The target was the cold-shock DNA-binding domain protein from Desulfocurvibacter africanus.

Target sequence: MNPLSMPDHPSQTNIAGKAPKRRGVVVWFHERRGYGFIRDETGEDVFVSWPDILRPGFKTLAQGEQVTFTLKPGEGGRKAAEVVPLQPSAEPPPHTVNS

Starting antibody Fv, with heavy (HC) and light (LC) chains each numbered sequentially: VH: DVQLQESGPSLVKPSQTLSLTCSVTGDIITVPYWSWIRKFPGNRLEYMGYVKNKETTYYNPSLKSRISITRDTSKNQYYLDLNSVTTEDTATYYCANGSGDYWGQGTLVTVSA VL: DIVLTQSPATLSVTPGNSVSLSCRASQSVLIILHWYQQKSHESPRLLIKFADERASGIPSRFSGSGSGTDFTLSINSVETEDFGMYFCQQDFGDLDTFGGGTKLEIK

Backbone model:
């Protein structure tokens, strides 16, 4: 497998006009402020904030969680959109009461 | 749209407890964290702490023995209690949501004998 | 605690000119640095979040830049409504902290 397959890193587009889905792992997510970072398959960190997380209920992510996402246009791929967890954790979320 | 409003006394004597209420209205379903911030004379801002629920709070270490932040979910109200105040606690007190998008108007509290 | 140092303490500017305000963190906060405006008798207003993203409703003459420890708020063509205090804030560390502020005033 070649994770460094040489593009000067324009987004890889699967269909004309649609950004390709990427995979990554959540490095950390600050639950109170609603932001964090995903490390993509090239080793680069990509910013994510809660409005871009596609999950019902309180929109948060857990460290180590695997996700798919696309890159927002314009800022050279630094910010994620359409962030979807790949697998729900078998472990329940931290013991907190969500309102 | 979310609106926050601080209420409570404007004058408190030294050694007493300062108690403030933050009343919240509007669409608050996505913001479970509520914070208190104060601004001293001279424009210095200090983060005091937050509450999420009865079991999850955070307090600025400089205030830890004197501060309590609580909530009443049935009234959409959040409370600040600051014990044993001195004149150095004179400030404008604000409540705000955790992400900082919504702030109350602020209430000036003077601690004076 | 992460200390945020803002400079200058006061900026005097003629409306129409552009200015830059500096915020320096005592340790890296990545891009987790926000800018607030506070006018007299008003509550703080979020201008820029995450170093460079304008908050909703903020005019395009406001922009932010920087990462790590050095951050800049730029105001292109200052308008009379822009005078007031500007604070940076970080929430990367366990304790949110604010800078000491820059007063933007008419020259």
């Amino acid at each position: 497998m070649n994770p460094l397959s040489m593009p000067d890193h324009p987004s890889q587009t699967n269909i004309a006009g649609k950004a390709p889905k990427r995979r990554g792992v959540v490095v950390w997510f600050h639950e109170r402020r609603g932001y964090g970072f995903i490390r993509d398959e090239t080793g680069e960190d990509v910013f994510v904030s809660w409005p871009d997380i596609l999950r019902p209920g309180f929109k948060t992510l857990a460290q180590g969680e695997q996700v798919t996402f696309t890159l927002k246009p314009g800022e050279g791929g630094r910010k994620a959109a359409e962030v979807v967890p790949l697998q729900p954790s078998a472990e329940p979320p931290p013991h907190t009461v969500n309102s | 749209d979310v609106q926050l409003q601080e209420s409570g006394p404007s004058l408190v004597k030294p050694s007493q407890t300062l108690s403030l209420t933050c009343s919240v209205t509007g669409d608050i379903i996505t913001v479970p964290y509520w914070s208190w911030i104060r601004k001293f004379p001279g424009n210095r801002l200090e983060y005091m702490g937050y509450v999420k629920n009865k079991e999850t709070t955070y307090y600025n270490p400089s205030l830890k023995s004197r501060i309590s932040i609580t909530r009443d979910t049935s009234k959409n109200q959040y409370y600040l209690d600051l014990n044993s105040v001195t004149t150095e606690d004179t400030a404008t007190y604000y409540c705000a949501n955790g992400s900082g998008d919504y702030w109350g108007q602020g209430t000036l509290v003077t601690v004076s004998a | 605690d992460i200390v945020l140092t803002q400079s200058p303490a006061t900026l005097s500017v003629t409306p129409g000119n552009s200015v830059s305000l500096s915020c320096r963190a005592s340790q890296s906060v990545l891009i987790i640095l926000h800018w607030y405006q506070q006018k007299s008798h008003e509550s703080p207003r979020l201008l820029i979040k995450f170093a460079d993203e304008r908050a909703s409703g903020i005019p395009s003459r406001f922009s932010g830049s920087g990462s790590g420890t050095d951050f800049t708020l730029s105001i292109n063509s200052v308008e009379t409504e822009d005078f007031g205090m500007y604070f940076c804030q970080q929430d990367f560390g366990d304790l949110d902290t604010f800078g000491g502020g820059t007063k933007l005033e008419i020259k």

All structures here were modeled, so read every effect on binding as a prediction rather than a measurement.

Step 1 paired HC N53D with LC D52R. HC N53 had no stable contact, while LC D52 formed a salt bridge with target K79. The predicted takeaway was that binding deteriorated. No reliable pose emerged, but an arginine beside K79 may have turned attraction into repulsion.

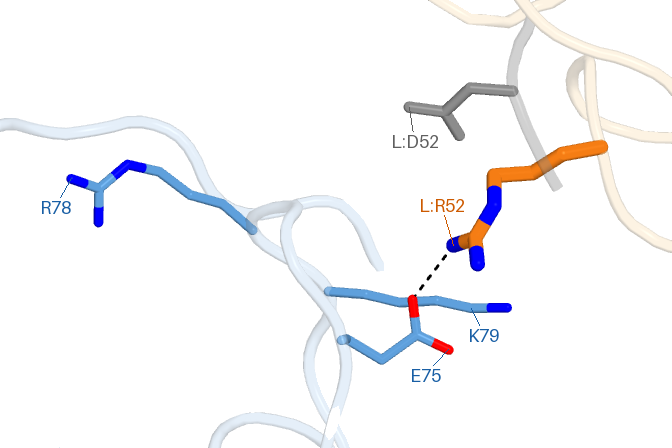
LC D52R near target E75, R78 and K79, with the old side chain gray, the new one orange and the target's residues blue. Throughout, dashed lines are the polar contacts of just the one model drawn; the text goes by what most predictions agree on, which may be fewer bonds.

Step 2 tried HC K52A/G98D and LC I32Y/D91Y. HC K52 paired with target E31, HC G98 made a backbone hydrogen bond to target R33, and LC I32 rested on target Y35. LC D91 gripped both R33 and Y35, including a salt bridge to the arginine. This variant was predicted to engage the target less strongly than the reference. Its placement was uncertain, though removing two salt bridges while adding two bulky rings was plausibly costly.

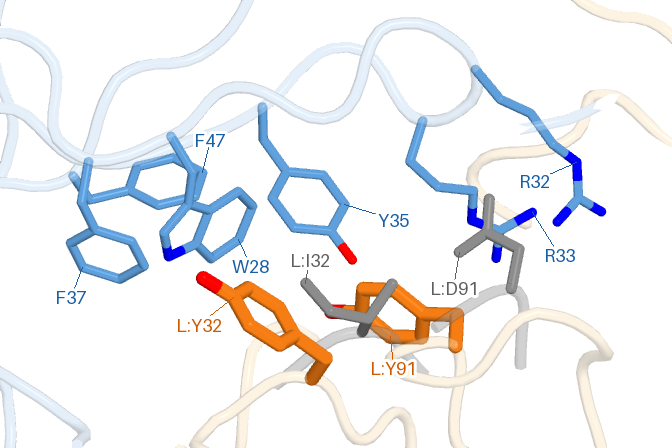
LC I32Y/D91Y with target R32, R33, Y35 and F47.

Step 3 combined HC Y50V and LC E53L, in CDR-H2 and CDR-L2. The tyrosine lay against target R32, and the glutamate was a second partner for target K79. The pair seemed unfavorable to binding in the model, which could not settle on a pose. Valine may have been too short to cover R32, and leucine offered the lysine no charge.

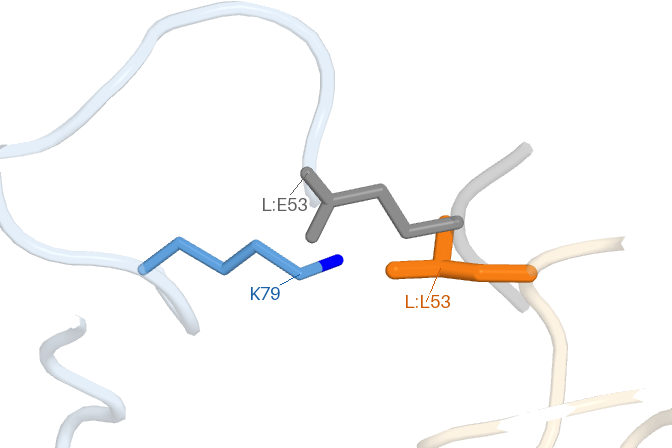
LC E53L beside target K79.

Step 4 was HC Y50R/S99A, changing that same tyrosine and a CDR-H3 serine with a backbone hydrogen bond to target R33. This binder was expected to stick worse than the reference. There was no trustworthy pose to inspect, but a positive charge facing target R32 was a reasonable suspect.

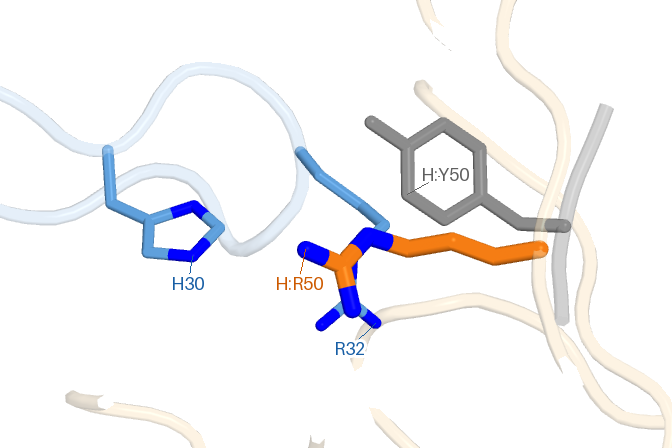
HC Y50R laid onto the earlier design's pose, near target H30 and R32.

Step 5 made HC K52H and LC F50L, replacing the lysine paired with target E31 and a ring nestled against target Y35 and F47. Compared with the reference, predicted affinity was about unchanged. The pose shifted: HC H52 met target F58, LC L50 touched target F47 and K79, and HC P32 and S99 reached target W50. Those gains may have offset the lost salt bridges to target E31 and R33 and reduced packing on R32. Neither edit was kept.

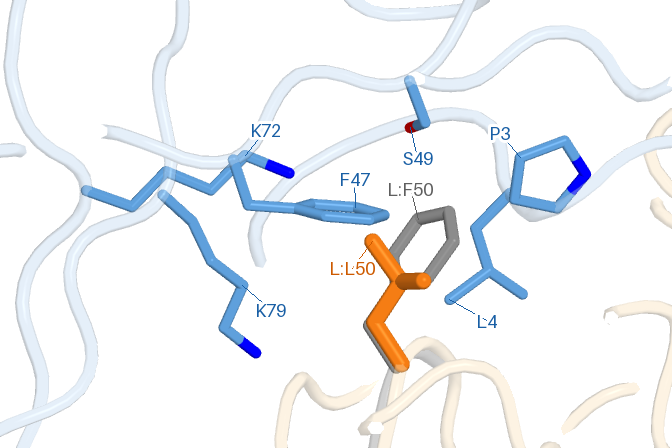
LC F50L near target F47, S49 and K79, with the old binder laid onto the new pose.

Step 6 tested HC T56N/S99L. T56 had no lasting contact, and S99 had its backbone bond to target R33. This was likely an improvement, going by the prediction, and it became the reference. In a shifted pose, HC L99 packed against target R33 and W50, although LC D91 lost its salt bridge to R33. Covering a tryptophan with leucine was an appealing explanation, since HC N56 stayed out of contact, but the edits were not tested separately.

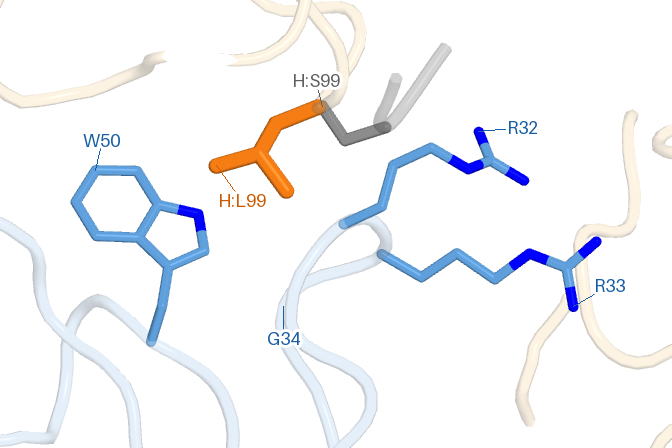
HC S99L with target R32, R33, G34 and W50.

Step 7 introduced LC I32T/F50M/D91E/G93R. LC I32 and F50 both leaned on target Y35 and F47, with F50 also reaching target S49 and K79. In CDR-L3, D91 and G93 made backbone hydrogen bonds to target R33, and D91 made another to Y35. The computed result was that binding deteriorated sharply, with no dependable pose. The edits may have thinned the aromatic packing while crowding R33 with another arginine.

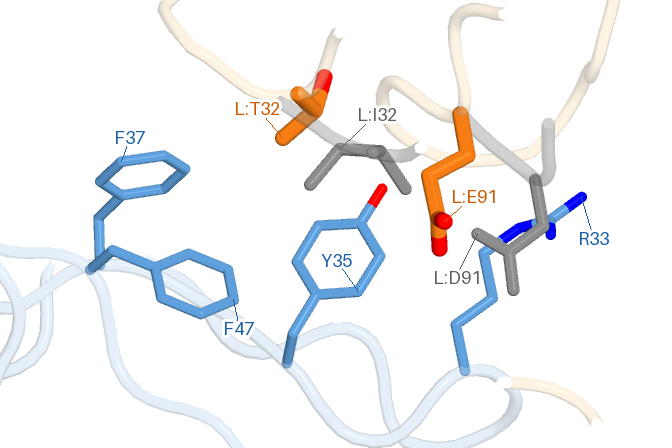
LC I32T/D91E near target R33, Y35, F37 and F47.

Step 8 combined HC Y33D/L99Y with LC I31F/D52Q. HC Y33 hydrogen-bonded to target E31 and packed on E31, R32 and F58, while HC L99 touched target R33 and W50. LC I31 met target F47, and LC D52 paired with target K79. The variant was predicted to engage far less strongly than the reference and could not be placed convincingly. Trading a well-connected tyrosine for an acid beside E31 looked damaging, though any of the four edits could have contributed.

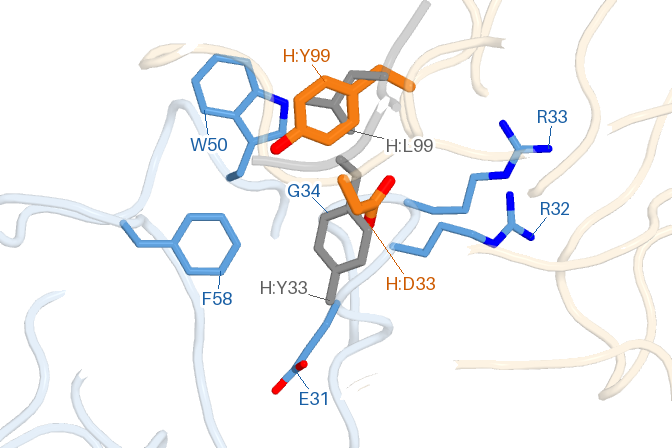
HC Y33D/L99Y among target E31, R32, R33, W50 and F58.

Step 9 tried HC Y50M and LC K49I/D94Y/D96T. HC Y50 covered target R32, and framework LC K49 grazed target P51. LC D94 had a backbone bond to target R33, while LC D96 formed salt bridges with both arginines. The set seemed inconsequential for predicted binding and was not kept. HC M50 still covered R32, LC Y94 retained the backbone bond, and LC T96 lost contact. New packing, by LC I49 on target P51 and LC F50 on target W50, perhaps made up for the missing bridges.

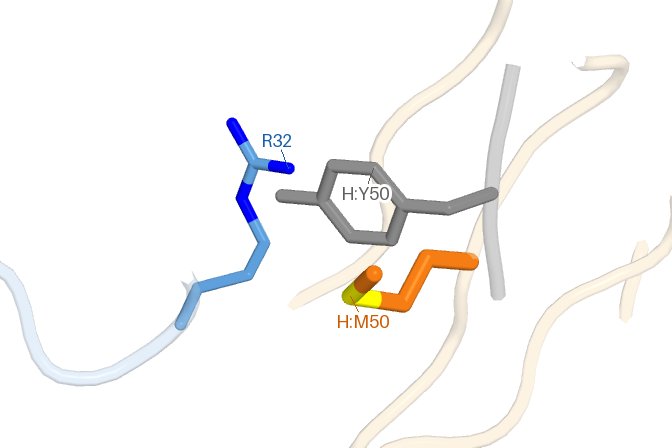
HC Y50M against target R32.

Step 10 made HC V31N and LC I31F/L33V/F92L. HC V31 and LC L33 had no regular contacts, LC I31 sat on target F47, and LC F92 made a backbone bond to target R33. This binder was expected to stick better than the reference and replaced it. HC N31 hydrogen-bonded to the backbone of target E31 and R32, while LC F31 and L92 preserved their predecessors' contacts. The new polar contacts may have helped, although no edit was isolated. LC I31F had also appeared in step 8, so it was not harmful in every setting.

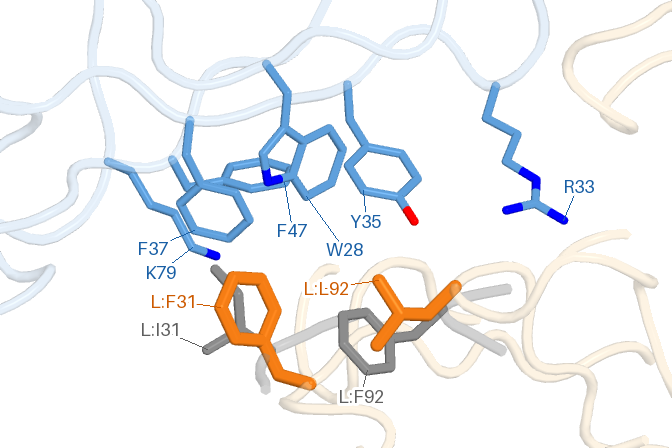
LC I31F/F92L near target R33, Y35, F37 and F47.

Step 11 paired HC I29V with LC D52E. The CDR-H1 isoleucine only brushed target G57 and H95, and the aspartate still paired with target K79. Relative to the reference, the model showed a gain in affinity, and both edits were carried forward. HC V29 just skimmed target F58, while LC E52 gave up the salt bridge and sat near the like-charged target E75. These contacts did not explain the gain.

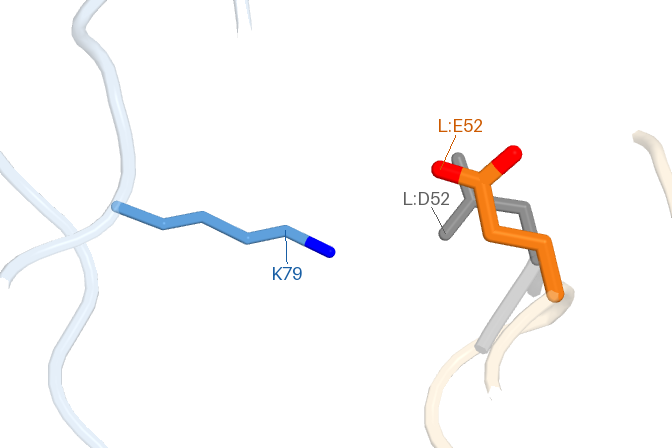
LC D52E near target K79.

Step 12 was HC N31K/Y33H/Y50H/L99A. N31 bonded to the backbone of target R32 and touched target F58, Y33 engaged target E31, R32 and F58, Y50 covered target R32, and L99 lay on target W50. By the prediction, this was likely a major setback. No credible pose was found. Shrinking three packing residues and adding a lysine near R32 probably undermined much of the HC surface.

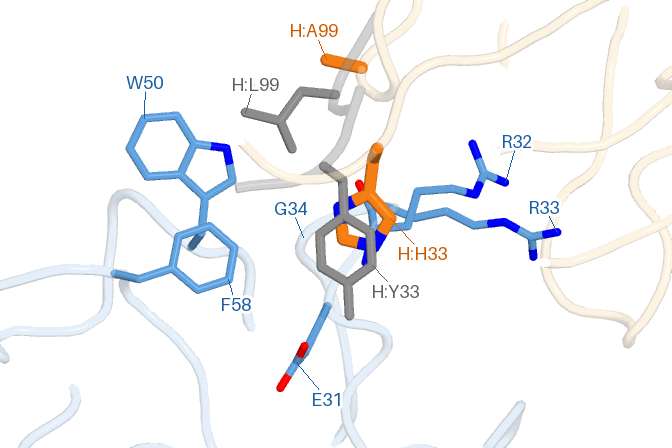
HC Y33H/L99A with target E31, R32, W50 and F58.

Step 13 tested HC V29I/P32K. Both CDR-H1 residues touched target F58, the valine lightly and the proline more fully. The predicted upshot was much weaker binding. The pose moved, neither new residue held a contact, and HC N31 and Y33 both let go of F58. HC N31 also lost its bond to target R32. Either edit may have disturbed the loop, and a new contact between LC L92 and target W28 apparently could not compensate.

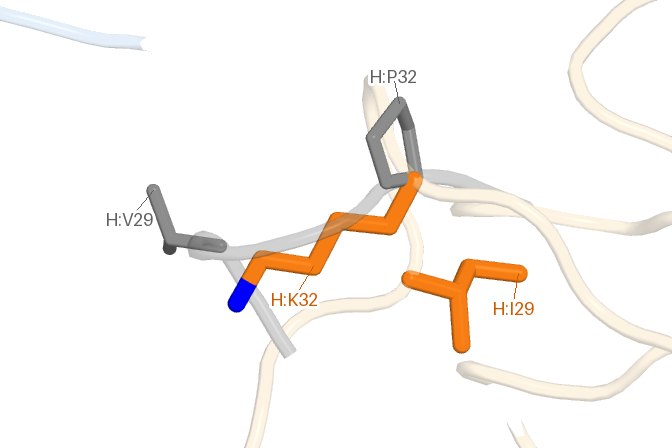
HC V29I/P32K, with the old binder laid onto the new pose and no target residue close enough to draw.

Step 14 combined HC T57I and LC E52D. The threonine had no persistent contact, and the glutamate lay near target E75. The variant was computed to engage much less strongly than the reference. LC D52 regained its salt bridge with target K79, and HC I57 stayed out of contact, leaving the drop unexplained. Restoring a salt bridge was evidently no guarantee of a better prediction.

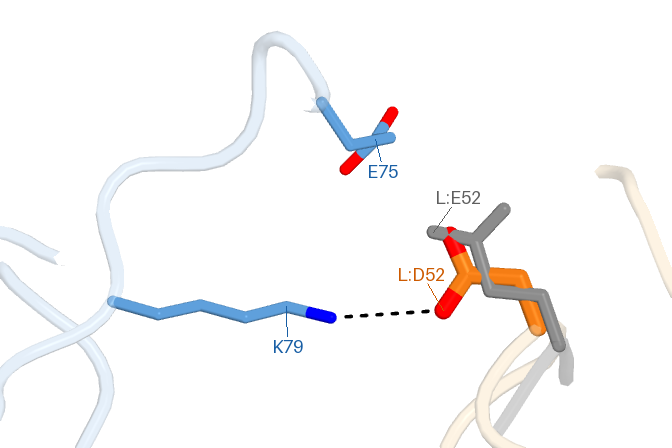
LC E52D with target E75 and K79.

Step 15 tried HC I28S/V29I. I28 made no consistent contact, and V29 lightly touched target F58. The pair seemed strongly unfavorable to binding in the model. Neither new residue engaged the target, yet HC N31 lost target R32 and F58, and LC D94 lost its backbone bond to target R33. HC N31 had slipped the same way in step 13, suggesting that the shared V29I altered how CDR-H1 sat, though it was never tested alone.

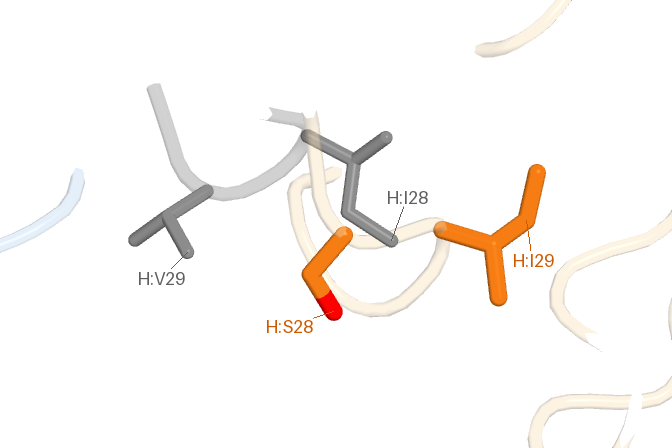
HC I28S/V29I, with the old binder laid onto the new pose and no target residue near enough to show.

The best design overall came from step 11 and carried HC I29V/V31N/T56N/S99L and LC I31F/L33V/D52E/F92L. It was predicted to bind far better than the start, with moderate confidence in the modeled interface.

Final sequence: VH: DVQLQESGPSLVKPSQTLSLTCSVTGDIVTNPYWSWIRKFPGNRLEYMGYVKNKENTYYNPSLKSRISITRDTSKNQYYLDLNSVTTEDTATYYCANGLGDYWGQGTLVTVSA VL: DIVLTQSPATLSVTPGNSVSLSCRASQSVLFIVHWYQQKSHESPRLLIKFAEERASGIPSRFSGSGSGTDFTLSINSVETEDFGMYFCQQDLGDLDTFGGGTKLEIK

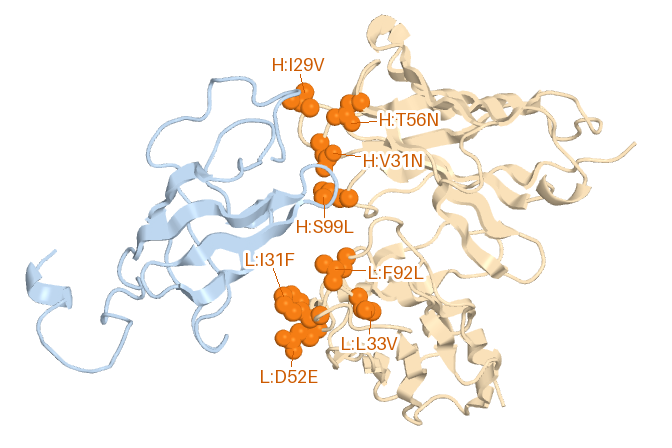
The whole final complex, with the target pale blue, the binder pale orange and side chains differing from the start as orange spheres.

So what did this target want? Around its E31–R32–R33 loop, the predictions favored hydrogen bonds and complementary charge: HC Y33 and K52 for E31, HC N31, Y47 and Y50 for R32, backbone bonds from LC 91–94 for R33, and acidic LC D96 for both arginines. Variants with methionine at HC 50, or without the HC K52 or LC D96 charge, broke even when new packing appeared elsewhere.

For the target's aromatics, the predictions favored nonpolar cover: HC L99 on W50, LC F31, I32 and F50 over F47 and Y35, and HC N31, P32 and Y33 around F58, with valine at HC 29. Near target K79 they favored glutamates at LC 52 and 53, though only E53 formed a salt bridge.

They disfavored sets that added positive charge near target R32, R33 or K79, stripped several packing residues, or loosened CDR-H1 from F58. Since every edit came with others, these preferences were better supported as combinations than as rules for single positions.